# Designing a minibinder against a DUF4258 domain-containing protein

The target is a DUF4258 domain-containing protein, or possibly one domain of it, with this sequence: MNISWIRKKILSGDYLWSMHADVERRNDNLEIADVEKALTKGKILETYPEDPRGKSSLVYGYSKNQAIHIVCGKNKQDKLVIITVYKPTLPKWKNTTERNKK

The starting binder has 90 residues: MKEITAEELVEKLKNGDKEALNLLKEWAKEMLKIMDPEYRKKAEAILKEYLKELEKFIDGKEEKLPPSKLKAIVKVFYGMYIYLKEKRSQ

The predicted pose of the binder on its target:
Amino acid sequence: MNISWIRKKILSGDYLWSMHADVERRNDNLEIADVEKALTKGKILETYPEDPRGKSSLVYGYSKNQAIHIVCGKNKQDKLVIITVYKPTLPKWKNTTERNKK
Amino acid sequence: MKEITAEELVEKLKNGDKEALNLLKEWAKEMLKIMDPEYRKKAEAILKEYLKELEKFIDGKEEKLPPSKLKAIVKVFYGMYIYLKEKRSQ
């Protein structure tokens, strides 16, 4: 899974929302279009090859000057799955791309 | 067994197919049973809101449901269907 594959899936509409991600998106007052924009112009910050649900990636992007983090996976039908969505904030994130230690 | 696609669900709902709406209701019910309790109350509220919007749309009472919103709502429900199907095949 690379950023080109993710961008292709978003642009073609070949992706799904987890219910968890939809709940989180709403909690942060993010529109679906905000997440799609962040994914189409974003980049991968981290990868999680040991995820028991399958390989996943953390994507960082922007919509309307808001930094957005999206954890993306892939299902058995080769569709992108939006697993979680959030705004990177303190204390977990020092800035939009760097984690705080401990 | 023939699998319905997300695109087929969108078309069925556009055509007022109440059985398609019933499928979405069934998937939501099954998903809420196995969902993490931390998220269950919020998820239930969101799913009820989506189902109400879809019902008004199918009944012709709400014609201003944009196609992009209809597709987005269907992607949430279809994601639940795929998740439930993958859990059963384990």
């Amino acid at each position: 899974m690379n950023i080109s594959w993710i961008r292709k899936k978003i642009l073609s509409g070949d992706y799904l929302w987890s219910m968890h991600a939809d709940v989180e998106r709403r909690n942060d007052n993010l529109e679906i279009a905000d997440v799609e924009k962040a994914l189409t112009k974003g980049k991968i910050l981290e990868t999680y090859p040991e995820d028991p649900r399958g390989k996943s990636s953390l994507v960082y992007g922007y919509s309307k000057n808001q930094a957005i983090h999206i954890v993306c996976g892939k299902n058995k039908q080769d569709k992108l799955v939006i697993i979680t969505v959030y705004k990177p904030t303190l204390p977990k994130w020092k800035n939009t791309t760097e984690r705080n230690k401990k | 067994m023939k699998e319905i696609t997300a695109e087929e669900l969108v078309e069925k709902l556009k055509n007022g197919d109440k059985e398609a709406l019933n499928l979405l209701k069934e998937w939501a019910k099954e998903m809420l049973k196995i969902m993490d309790p931390e998220y269950r109350k919020k998820a239930e509220a969101i799913l009820k809101e989506y189902l109400k919007e879809l019902e008004k749309f199918i009944d012709g009472k709400e014609e201003k449901l944009p196609p992009s919103k209809l597709k987005a709502i269907v992607k949430v429900f279809y994601g639940m269907y795929i998740y439930l199907k993958e859990k059963r095949s384990q």

The site on the target spans strands (Tyr15, Leu16, Trp17, Asn75, Lys79, Val81), helices (Met19, Asp22, Val23, Arg25, Arg26, Ile32) and loops (Gly13, Ser18, Lys76, Gln77). Every structure and effect described here rests on computation rather than measurement.

Each variant is made from the best design so far, called the reference, and compared with it. The first reference is the starting binder, which has no reliable modelled position on the target.

1. Is the interaction with the target likely to be reinforced by K75R? No, it is predicted to be undermined. The replacement keeps a positive charge on binder helix 4 but spreads it over a broader group. Neither design can be placed reliably on the target, so contacts cannot explain the difference.

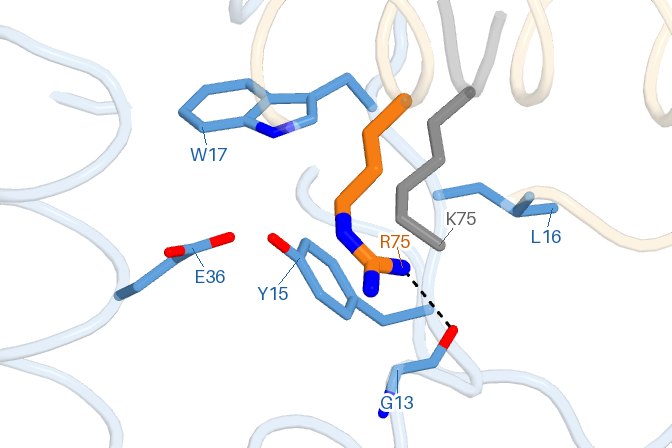
K75R, with the old side chain in gray, the new one in orange, and target Gly13, Tyr15, Leu16, Trp17 and Glu36 in blue. These views use one predicted model apiece and draw its polar contacts as dashes; the description keeps to bonds found in a majority of the models.

2. Is it true that A72M would leave binding unaffected? No, predicted binding rises sharply. The binder now takes up a defined position, with Met72 on helix 4 resting against target Ile32. The long, flexible methionine probably reaches a hydrophobic surface that alanine is too short to cover. This variant becomes the reference.

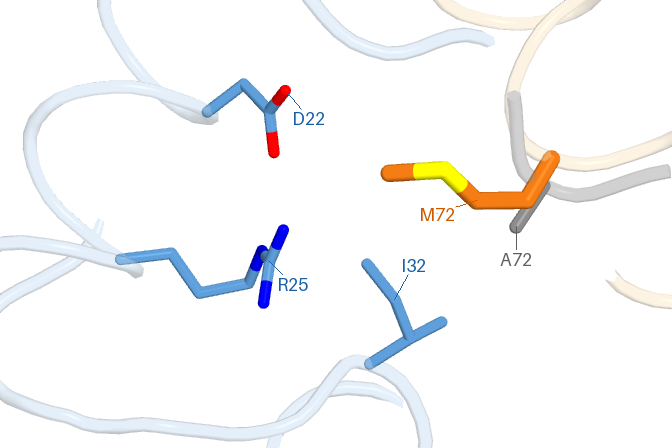
A72M with target Asp22, Arg25 and Ile32.

3. True or false: with Met72 in place, K75R changes binding very little? False; modelled binding deteriorates. Binder Lys75 hydrogen-bonds to the backbone of target Gly13, lies against Tyr15 and shares a backbone-to-backbone hydrogen bond with Trp17. Arginine keeps these, adding a bond to the Tyr15 backbone and packing against Gly13 and Leu16. The contacts do not explain the loss, a reminder that more contacts need not make a better design.

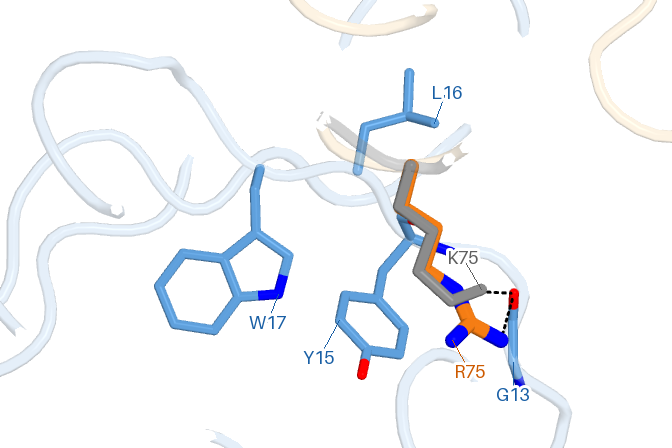
K75R with target Gly13, Tyr15, Leu16 and Trp17.

4. Is Y50H+I82S likely to reinforce the interaction? No, it is predicted to undermine it severely. In the reference, Tyr50 on binder helix 3 hydrogen-bonds to target Asp22 and Arg26, while Ile82 on helix 4 rests on target Asn75. The variant has no dependable placement. Histidine may be too short for those bonds, and serine gives up nonpolar surface, but the two effects cannot be separated.

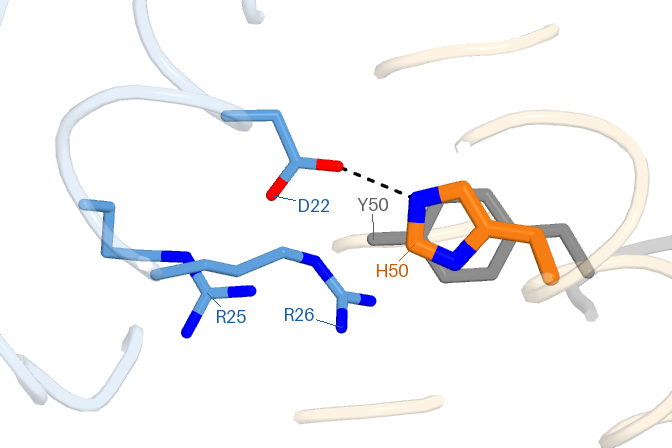
Y50H with target Asp22, Arg25 and Arg26.

5. Would E86Q leave binding unaffected? No, predicted binding drops steeply. Glu86 on binder helix 4 lies against target Lys76, and with glutamine the complex becomes uncertain. The two side chains are close in size, so the negative charge may matter beside the lysine, although no salt bridge is modelled.

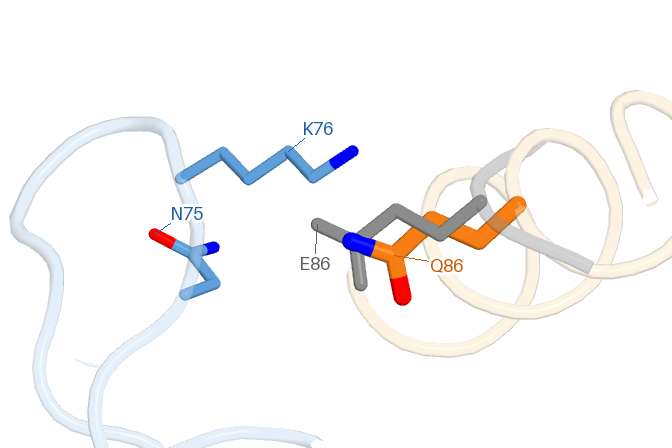
E86Q with target Asn75 and Lys76.

6. True or false: compared with the reference, A43M+K75I changes binding very little? False; computed binding deteriorates greatly. Ala43 on binder helix 3 sits against target Met19, and binder Lys75 engages target Gly13, Tyr15 and Trp17. The variant lacks a settled position. Methionine might crowd Met19, and isoleucine cannot donate a side-chain hydrogen bond; either or both could be responsible.

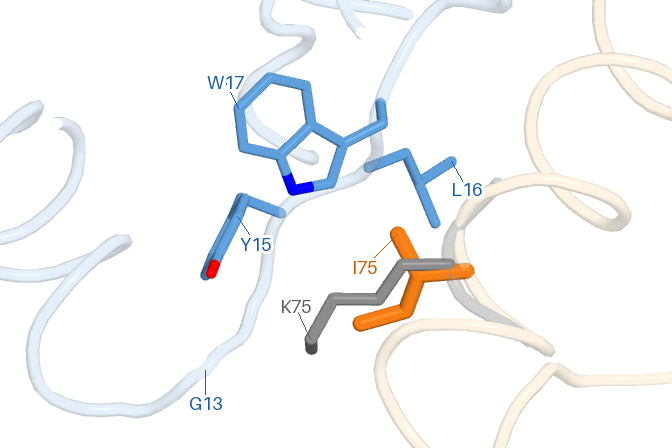
K75I, laid onto the earlier design's pose, with target Gly13, Tyr15, Leu16 and Trp17.

7. Is the interaction likely to be strengthened by Y39F+K75F? No, it is expected to be much weaker. Tyr39 on binder helix 3 contacts target His20 and Val23 and hydrogen-bonds to Glu24, while binder Lys75 bonds to the target backbone at Gly13. The variant cannot be positioned with confidence. Each phenylalanine removes a hydrogen-bonding group, a plausible cost, though neither can be singled out.

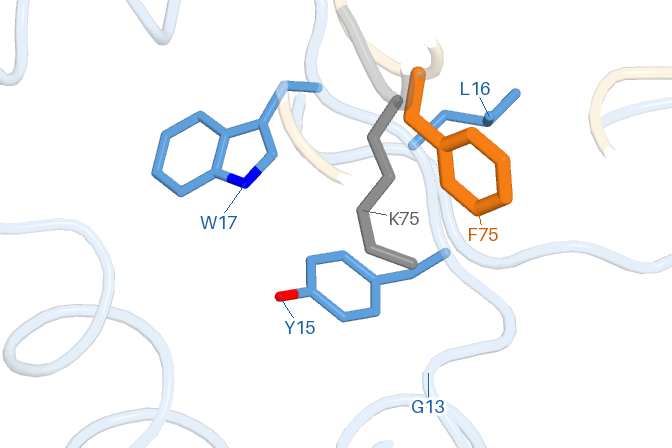
K75F with target Gly13, Tyr15, Leu16 and Trp17.

8. Is it true that G79L would leave binding unaffected? No, predicted binding rises greatly. Gly79 on binder helix 4 only grazes target Leu16 and Trp17, whereas leucine packs against Leu16, Ser18 and Val81. It probably fills an empty space, and leucine also favors a helix more than glycine does. The wider interface shifts too: binder Met72 gains contact with target Asp22, binder Val76 meets target Met19, and binder Lys75 bonds to the backbone of target Tyr15. Meanwhile, binder Met35 leaves target Met19, and binder Tyr39 stops packing against target His20 and Val23. The reference now carries A72M+G79L.

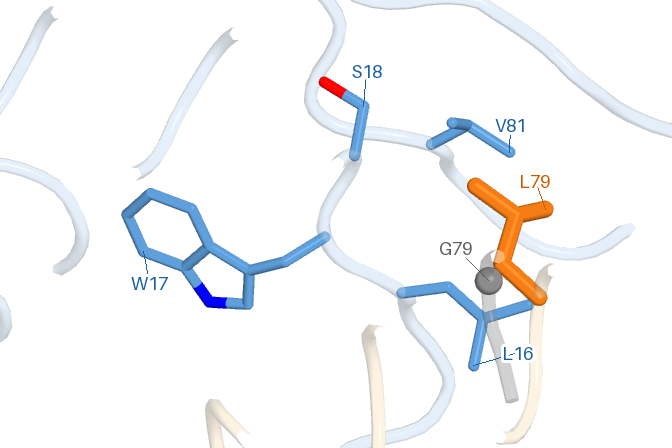
G79L with target Leu16, Trp17, Ser18 and Val81.

9. True or false: with Leu79 also present, K75R changes binding very little? False; modelled binding deteriorates sharply. Binder Lys75 now bonds to the backbone of target Gly13 and Tyr15 and lies along Tyr15, Leu16 and Trp17. With arginine, no trustworthy arrangement emerges, so there are no new contacts to show why such a conservative replacement costs so much.

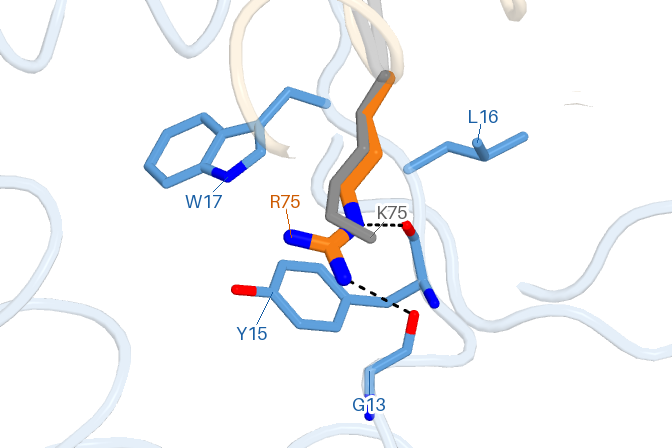
K75R with target Gly13, Tyr15, Leu16 and Trp17.

10. Is E7I likely to reinforce the interaction? No, it is predicted to undermine it heavily. Glu7 on binder helix 1 just brushes target Gly13, yet exchanging its charge for a branched hydrophobic side chain leaves the binder without a clear position. So faint a contact does not account for the loss.

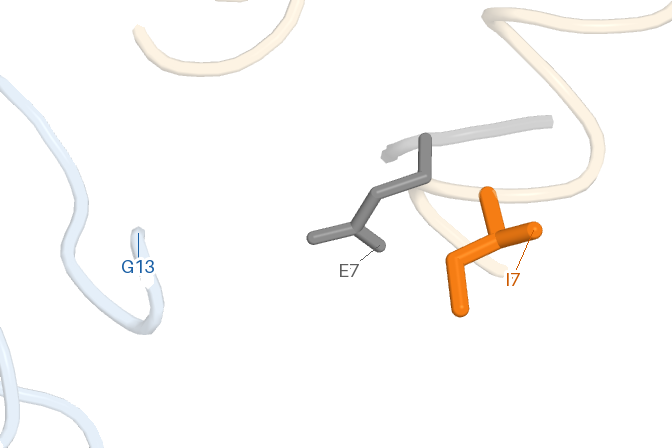
E7I with target Gly13.

11. Would K75R+I82V leave binding unaffected? No, computed binding falls a long way. Binder Arg75 keeps the bonds to the target backbone, adds a hydrogen bond to Tyr15 and packing on Gly13, but no longer rests on Trp17. Binder Ile82 packs against target Gln77, whereas the shorter valine only skims Asn75 and Gln77. Elsewhere, binder Tyr39 gains contact with target His20, and binder Ile46 and Tyr50 with target Arg26, while binder Met72 and Val76 lose target Asp22 and Met19, respectively. Looser packing along helix 4 may contribute, but K75R alone is already very costly, so valine's share is unclear.

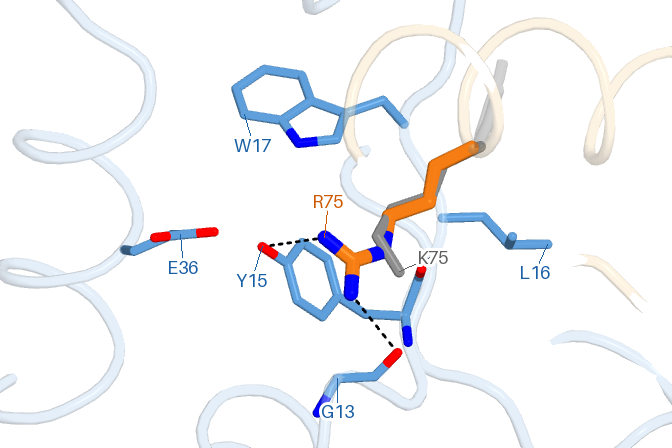
K75R with target Gly13, Tyr15, Leu16, Trp17 and Glu36.

12. True or false: compared with the reference, Q90E changes binding very little? True; predicted binding stays about the same. Position 90 ends the binder in a loop, and neither glutamine nor glutamate makes lasting contact with the target, which probably explains why the added charge is tolerated. The replacement is not kept.

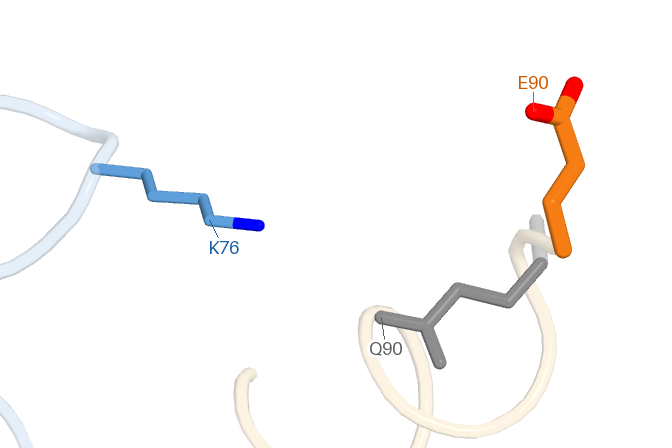
Q90E with target Lys76.

13. Is the interaction likely to be reinforced by E49Y? No, it is expected to be badly undermined. Glu49 on binder helix 3 forms a salt bridge with target Arg26. Tyrosine is bulkier and uncharged, and the variant has no reliable placement. Losing the charge pair is the likely cause.

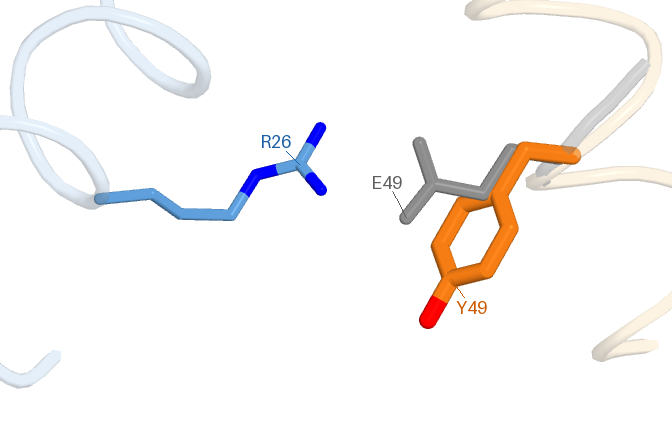
E49Y, laid onto the earlier design's pose, with target Arg26.

14. Is it true that L47V would leave binding unaffected? Yes, predicted binding is essentially unchanged. Leu47 on binder helix 3 packs against target Met19, which the shorter valine hardly reaches. Binder Tyr50 and Val76 also contact Met19 in the reference, perhaps making this contact dispensable. The reference keeps leucine.

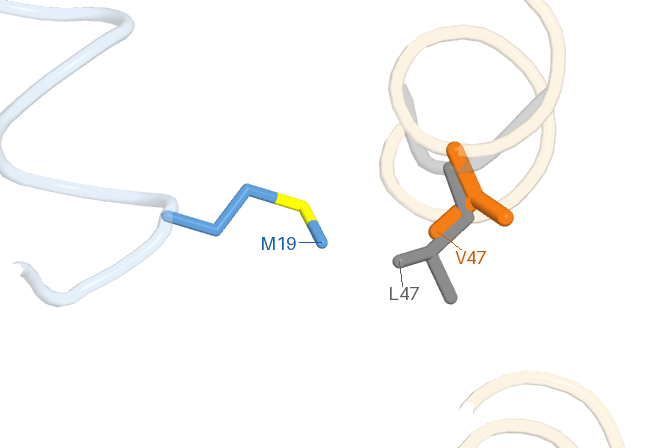
L47V with target Met19.

15. True or false: E7Y+E86S changes binding very little? False; computed binding deteriorates severely. The replacements remove binder Glu7, near target Gly13, and binder Glu86, against target Lys76, and the complex is no longer well defined. Their shares are unknown, but E7I and E86Q each bring a large loss alone, suggesting that both glutamates are useful.

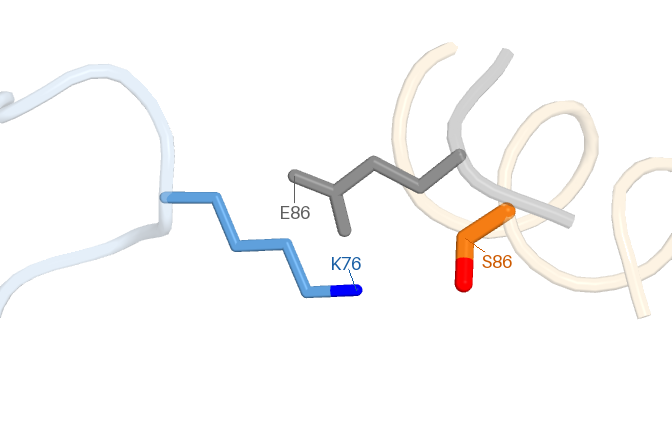
E86S with target Lys76.

16. Is E3T+Y50L likely to strengthen the interaction? No, it is predicted to weaken it greatly. Glu3, in a binder loop, has no persistent target contact, while binder Tyr50 lies against target Met19 and hydrogen-bonds to Asp22. The variant's position is unresolved. Leucine cannot make that bond, which points to position 50, as does the variant containing Y50H, but neither tests that position alone.

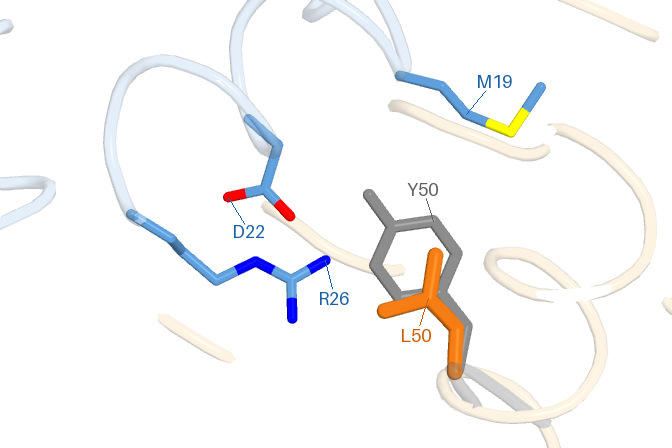
Y50L, laid onto the earlier design's pose, with target Met19, Asp22 and Arg26.

17. Would E49Q leave binding unaffected? No, modelled binding drops sharply. Glutamine preserves the shape of binder Glu49 and can hydrogen-bond, but it cannot form a salt bridge with target Arg26, and the binder loses its defined position. Together with E49Y, this suggests that the charge itself matters.

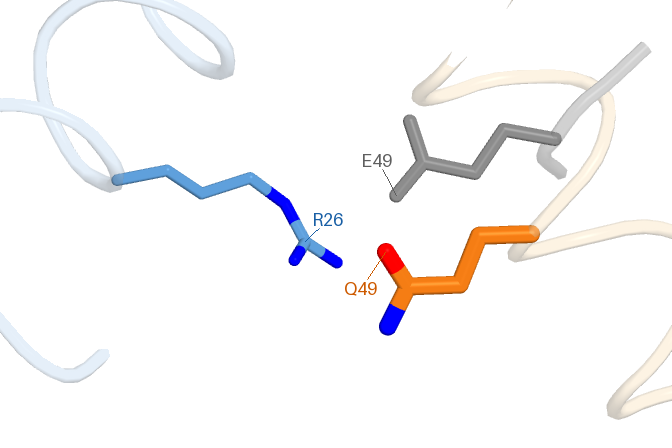
E49Q with target Arg26.

18. True or false: compared with the reference, A6I+K75R changes binding very little? False; predicted binding improves. Ala6 on binder helix 1 has no steady partner, whereas isoleucine lightly touches target Tyr15 and Leu16. Binder Arg75 retains lysine's bonds to the target backbone and its packing on Tyr15, Leu16 and Trp17, and also packs against Gly13. K75R alone fares far worse on this same reference, so Ile6 makes the difference when arginine is present. It may help seat the arginine, though its light contacts hardly establish that, and A6I alone is untested. Both replacements are kept.

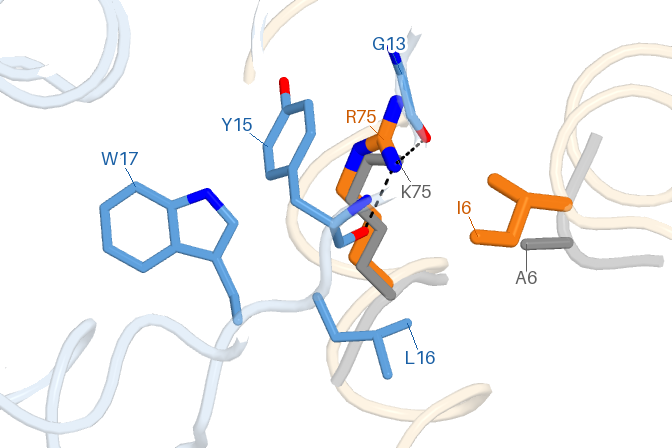
A6I+K75R with target Gly13, Tyr15, Leu16 and Trp17.

The best design overall carries A6I+A72M+K75R+G79L. It has a confidently modelled interface and is predicted to bind far better than the start: MKEITIEELVEKLKNGDKEALNLLKEWAKEMLKIMDPEYRKKAEAILKEYLKELEKFIDGKEEKLPPSKLKMIVRVFYLMYIYLKEKRSQ

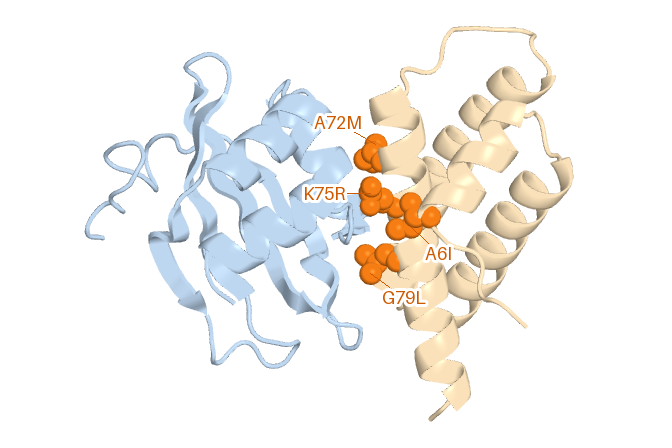
The whole final complex, with the target in pale blue, the binder in pale orange and the side chains that differ from the start as orange spheres.

For this target, the predictions favor an interface carried by binder helices 3 and 4. On helix 4, the largest gains come from giving small residues substantial hydrophobic side chains: Met72 against target Trp17, Asp22 and Ile32, and Leu79 against target Leu16, Ser18 and Val81. Binder Lys69, Val76, Tyr78 and Ile82 extend that surface. Position 75 appears to need a long, positively charged hydrogen-bond donor for the target backbone at Gly13 and Tyr15, with arginine favored over lysine only alongside Ile6.

On helix 3, the predictions favor a negative charge at position 49 facing target Arg26 and, less certainly, a tyrosine at 50 bonding to target Asp22. Nonpolar binder Ala43, Ile46 and Leu47 surround target Met19, with valine tolerated at 47. The predictions argue against neutralizing binder Glu7, Glu49 or Glu86, and against introducing Arg75 without Ile6. On the weaker evidence of paired replacements, they also disfavor replacing binder Tyr50, shortening Ile82 or making position 75 purely hydrophobic.